Designing a minibinder against LptC

A phenylalanine near the end of the target chain lies at the heart of this site, surrounded by hydrophobic side chains from a 65-residue minibinder. The target is LptC from Bacteroidales, the periplasmic protein of the LPS export ABC transporter. All structures and outcomes here are model predictions, untested by experiment.

Here is the target: MGGMTRLLHILLAWALLSTAVACKDEVKSVVKHPTDPEKVPTMLTRNVQTVISDSGHTRYRITTPLWCMYEEARQPHWTFPKGVTAQELDDNYKTVSTIKCDSAYFDKMQQLWTLTGNVRITNEQGDAISTNELFWNQAVHKLYSESFIHIEKQGRVIEGYGYESNEKLTTYTLRQVEAIFPIDENRMPHP

And here is the starting binder: MRILEELGYIELRRDDDEVEINGVRYRLLSVKFIDNDDDDVFTVILYIERDGKEYEFPFEARLRR

The binder's second and fourth strands form backbone hydrogen bonds with the target, while its fifth and sixth help cover that phenylalanine, F181. Residues numbered above 65 are the target's, and all others named here are the binder's. We compare each variant with the incumbent, the best design so far, and carry its substitutions forward only if it does better.

We begin with E5P, E11S and R62K. E5 and E11 only graze the target, while R62 forms a salt bridge with D184. The variant is predicted to weaken binding. K62 gains a backbone hydrogen bond to P182 but loses the bridge, and proline may also disturb the binder's first strand.

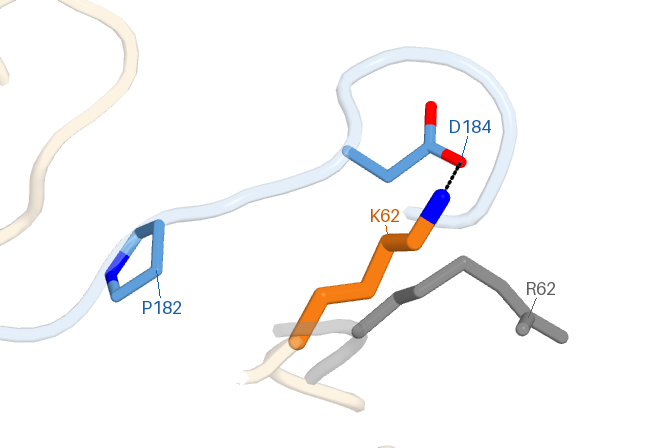
R62K beside target P182 and D184, with the old side chain gray, the new one orange and target residues blue. Each close-up shows one of several predicted models, with close polar atoms joined by dashes; the description keeps to bonds found in a majority of the models.

Next come G8E, R13S and R14I. G8 bonds to the backbone of I183, and R13 brushes V177. The loop residue R14 lies against F148 and Y161, bonds to V177 and pairs with the charge of E178. This combination is predicted to be very harmful. No reliable bound arrangement emerges, so losing the arginine's contacts is only a plausible cause.

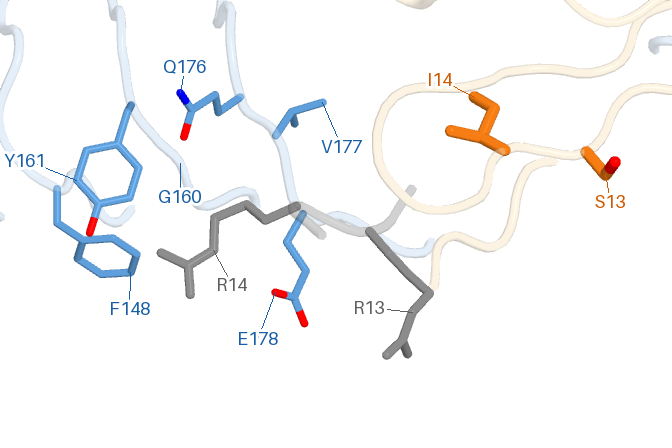
R14I and R13S superimposed on the incumbent's pose, near target F148, Y161, V177 and E178.

Now take V31A, E60L and L63N. V31, on the fourth strand, touches V177, E60 has no steady partner, and L63 rests against R156. The changes are predicted to be harmless, with no real gain, so the incumbent stays. A31 keeps its backbone bond to L174 but loses V177, while N63 hydrogen-bonds to Q154 and R156. Loss and gain may cancel.

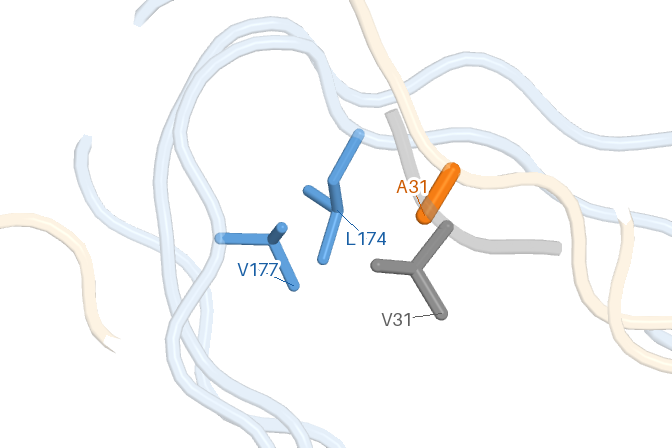
V31A beside target L174 and V177.

E11D, R14H and R64H replace the arginine paired with E178 and residues that skim A179, I180 and P182. Binding is predicted to weaken. H14 merely brushes V177, D11 and H64 lack steady contacts, and the binder shifts, losing backbone bonds to F181 and I183. Histidine probably lacks arginine's reach and charge.

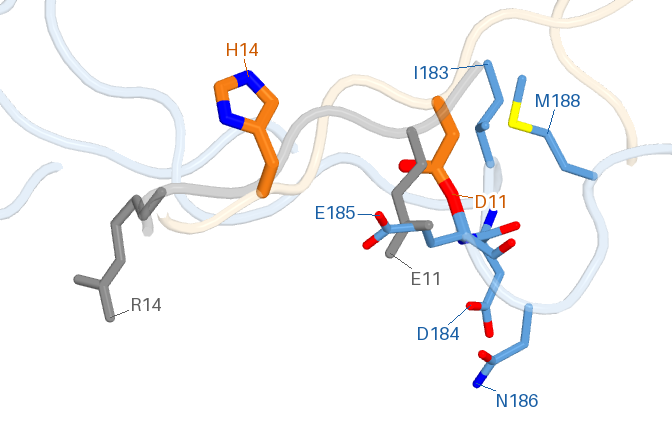
R14H and E11D, with the old binder superimposed on the new pose, and target I183, D184 and E185.

Consider S30R, V31Q and F42Q. S30 lies against R175, V31 against V177, and F42 against R156 and F181. The variant is predicted to weaken binding greatly, and it has no dependable pose. Polar glutamines may be poor replacements for side chains that cover hydrophobic surface.

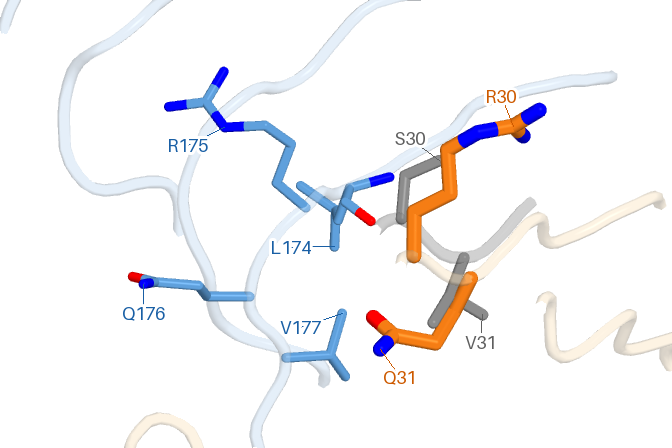
V31Q and S30R with target L174, R175, Q176 and V177.

In I10L, V44T and R62M, the original isoleucine touches F181 and I183, the valine touches F181, and the arginine pairs with D184. Together they are predicted to be harmful. L10 loses I183, T44 hardly reaches F181, and M62 meets D184 without a charge. Thinner hydrophobic cover and the missing salt bridge could both contribute.

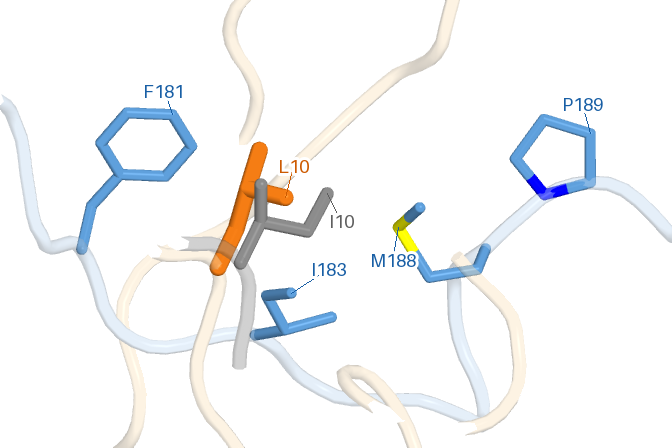
I10L near target F181, I183, M188 and P189.

We turn to E5I, R14Q and F33R. E5 is peripheral, R14 pairs with E178, and F33 nestles among I158, Y172, V177 and F181. The predicted effect is severely harmful. There is no trustworthy pose to inspect, but placing a charge in that hydrophobic patch is likely costly, as may be losing R14.

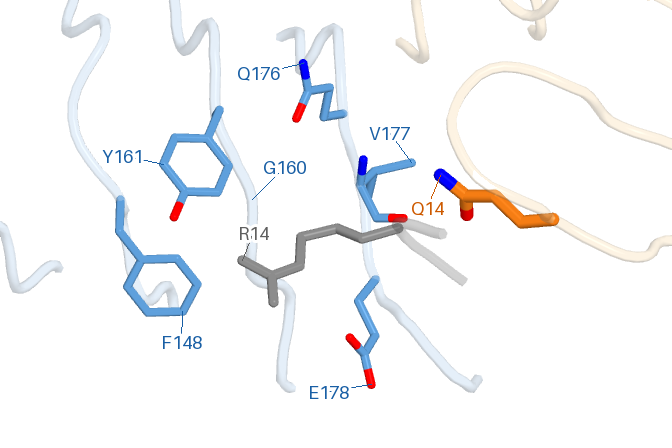
R14Q superimposed on the incumbent's pose, near target F148, Y161, V177 and E178.

With R13H, F42W and L63W, we change a residue grazing V177 and both residues resting on R156, of which F42 also meets F181. This is predicted to weaken binding. H13 gains hydrogen bonds to V177 and E178, and W63 stays on R156. W42 meets K153, R156 and I158 but leaves F181, which may outweigh the gains.

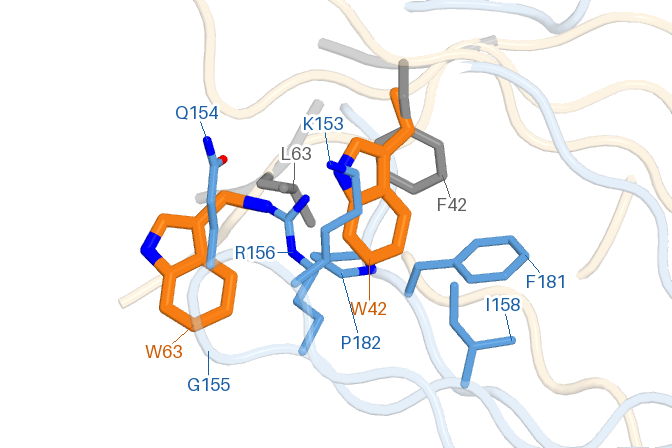
L63W and F42W near target K153, R156, I158 and F181.

E5A, G8R and A61V alter the peripheral glutamate, the loop glycine bonded to I183 and an alanine against F181. The set is predicted to be harmful. The contacts do not explain why: R8 keeps the backbone bond, V61 adds P182, and A5 remains marginal.

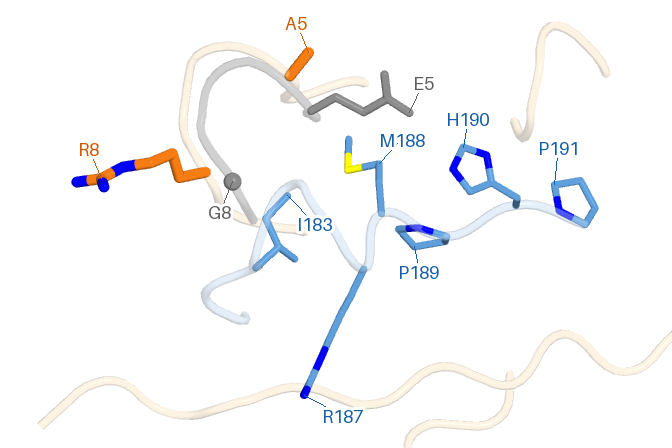
G8R and E5A near target I183, M188, P189 and P191.

Now come L7G, I10A and L12F. L7 has no steady contact, while on the second strand I10 touches F181 and I183 and L12 touches V177. The variant is predicted to strengthen binding and becomes the incumbent. G7 skims E185, A10 keeps the isoleucine's partners, and F12 reaches F181 as well as V177. The small alanine may make room for the ring, though neither substitution is tested alone.

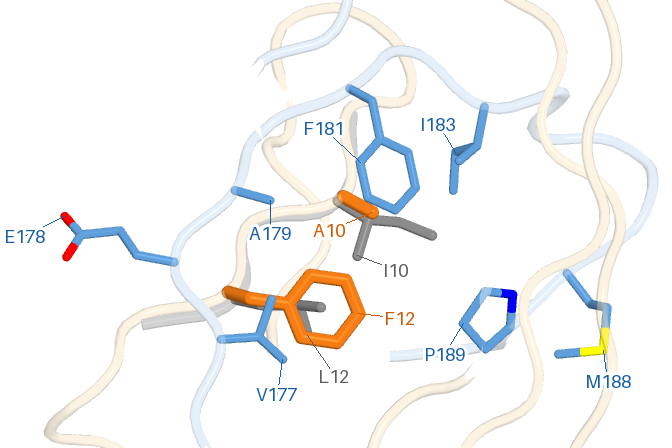
I10A and L12F beside target V177, A179, F181 and I183.

On that background we try L4D, G7D and E11G. L4 now rests on I180, G7 skims E185, and E11 grazes A179 and I180. Binding is predicted to weaken sharply. Neither aspartate finds a steady partner, and binder Y9 also loses I180. Uncovering that isoleucine and loosening the second strand with glycine are both plausible causes.

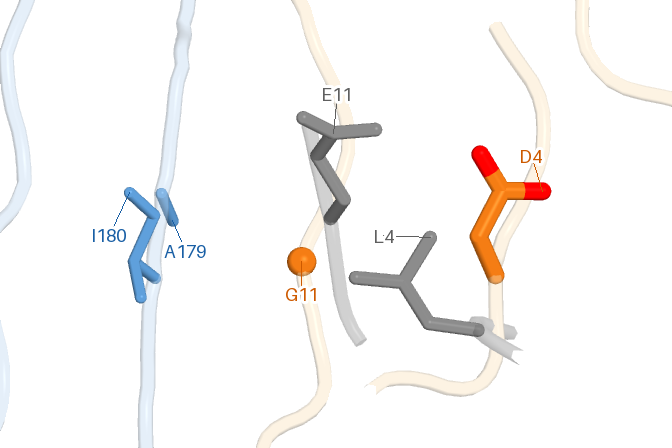
E11G and L4D with target A179 and I180.

A10S, F12Y and R64E change the residues bonded to the backbone at F181 and A179, plus an arginine against P182. They are predicted to be very harmful. The binder shifts: Y12 bonds to I180 instead of A179, S10 loses F181, and E64 has no steady contact. The added hydroxyls may suit this hydrophobic face poorly, upsetting the strand pairing.

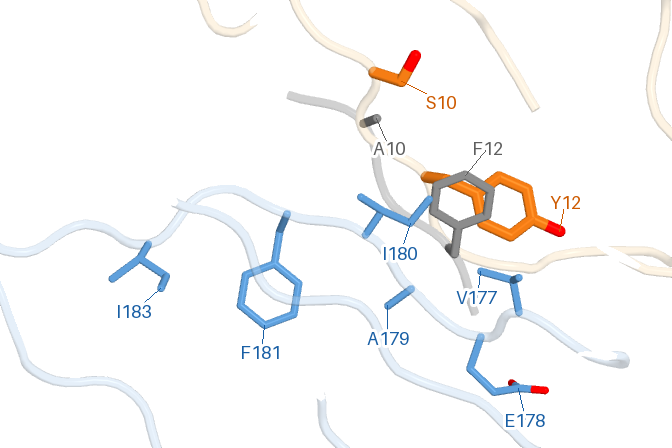
F12Y and A10S along target V177, A179, I180 and F181.

Next are N22D, E60L and L63N. N22 grazes H190, E60 grazes R187, and L63 lies against R156 and P182. This variant is predicted to be helpful and takes over as incumbent. D22 meets P191, L60 touches R187 and bonds to the backbone of D184, and N63 meets Q154 and hydrogen-bonds to R156. These contacts may steady the edge of the interface. E60L and L63N brought no gain alongside V31A, so their companions or the background seem to matter.

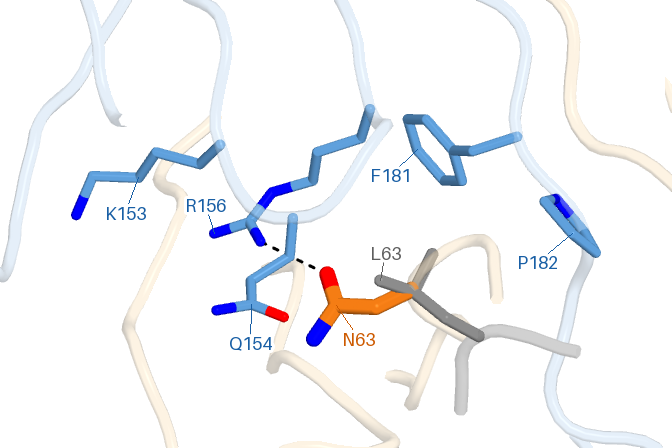
L63N near target Q154, R156 and P182.

Take I3A, D22E and R64A. I3 touches I183, D22 touches P191, and R64 meets G155 and bonds to Q154. The substitutions are predicted to be harmless but bring no advance, leaving the incumbent in place. A3 and E22 make only faint contact. A64 keeps the arginine's interactions, suggesting that the backbone does the work there.

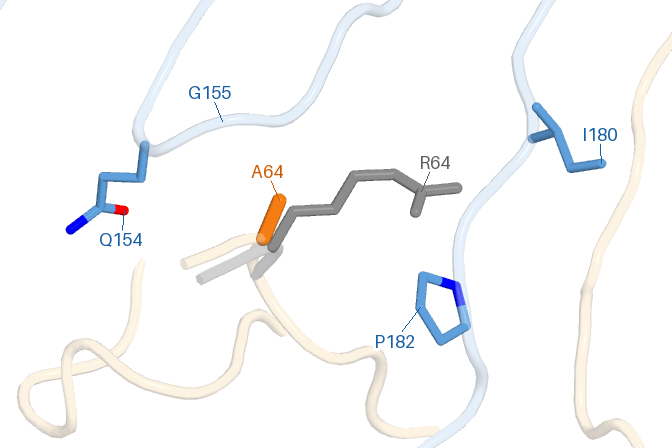
R64A near target Q154 and G155.

Then we have R14I, V31Y and R62L. R14 currently lies against Y161, Q176 and E178, V31 touches V177, and R62 pairs with D184. The combination is predicted to weaken binding drastically. No credible complex emerges, though crowding by tyrosine and the loss of the arginines are reasonable suspects.

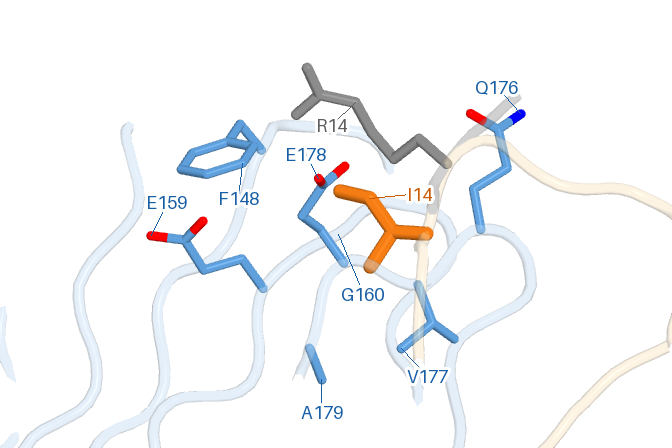
R14I superimposed on the incumbent's pose, near target Q176, V177 and E178.

F12E, R14S and A61I replace the ring on V177 and F181, the arginine beside E178, and the alanine on F181. The result is predicted to be highly harmful. The binder moves, E12 and S14 have no steady contacts, and I61 meets R156. A carboxylate probably cannot settle where the ring sat, although all three changes may contribute.

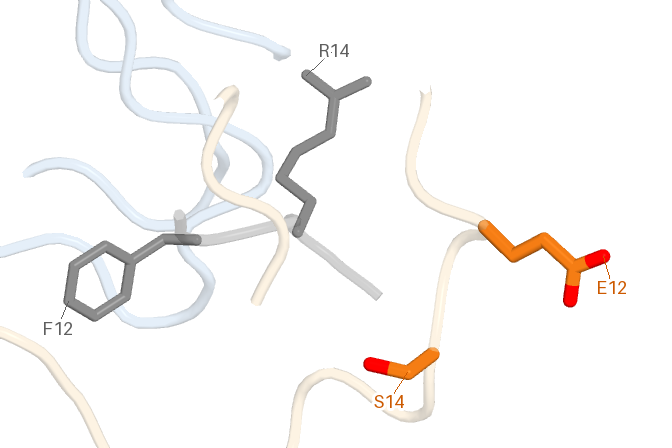
R14S and F12E, with the old binder superimposed on the new pose and no target residue near enough to draw.

Now consider L4V, E11I and L28F. L4 and E11 lightly touch I180, and L28 has no steady partner. Binding is predicted to strengthen, making this the incumbent. V4 sits clear of the target, I11 settles against I180, and F28 covers V177. Binder F12 trades V177 for E178 and A179, and R14 loses Y161 and its bond to V177. The added hydrophobic contact plausibly outweighs those losses.

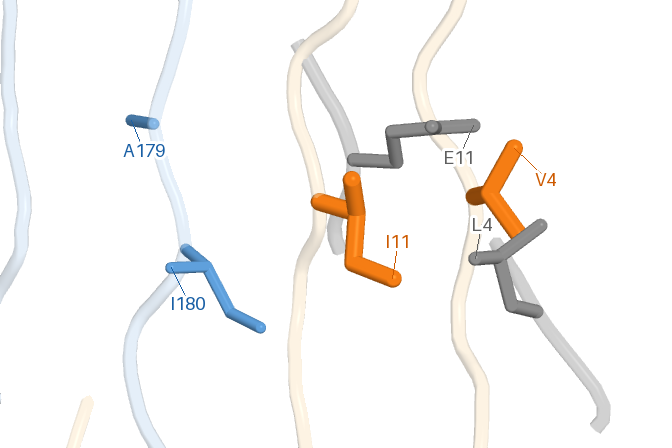
E11I and L4V with target A179 and I180.

Y9L, A10K and D35E alter the tyrosine spanning I180 to P182, the alanine against F181 and I183, and the loop aspartate bridging K153 and R156. This variant is predicted to be very harmful. L9 and K10 both lose side-chain contact with F181. E35 gains a hydrogen bond to Y172 but keeps a salt bridge only with R156. Exposing F181 and losing the K153 bridge may both matter.

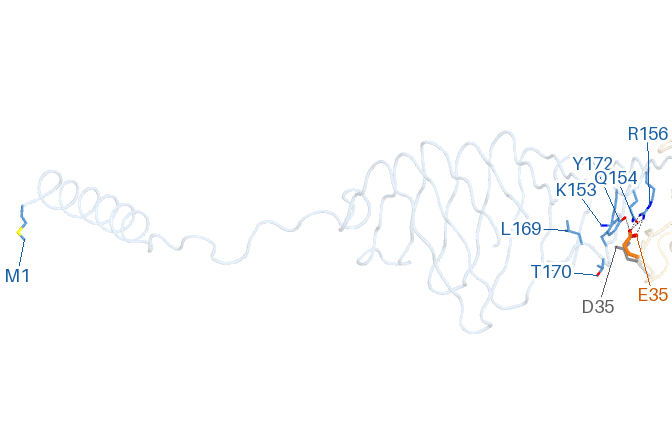
D35E among target K153, R156, T170 and Y172.

The best design overall carries L4V, L7G, I10A, E11I, L12F, N22D, L28F, E60L and L63N, and is predicted to bind far more strongly than the starting binder.

Here is its sequence: MRIVEEGGYAIFRRDDDEVEIDGVRYRFLSVKFIDNDDDDVFTVILYIERDGKEYEFPFLARNRR

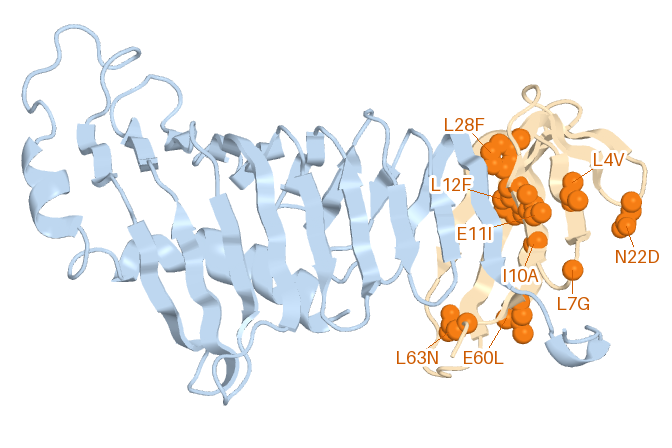
The whole final complex, with the target pale blue, the binder pale orange and side chains that differ from the start as orange spheres.

So what does this target want? The predictions favor backbone pairing with target A179, F181 and I183 on one side and T170, Y172 and L174 on the other. They favor a hydrophobic enclosure for F181, built from the binder's aromatic Y9, F12, F33, F42 and F59 and its smaller A10, V44 and A61. Binder I11 extends that cover to target I180, and F28 and V31 extend it to V177.

Around the rim, they favor binder D35 against target K153 and R156, N63 beside Q154 and R156, and arginines at positions 14 and 62 near E178 and D184. Every variant replacing either arginine fares worse, though substitutions always come in groups, so individual roles remain inferences. The predictions argue against polar or charged side chains in the hydrophobic core, glycine or proline within the strands, and larger residues that give up contact with F181.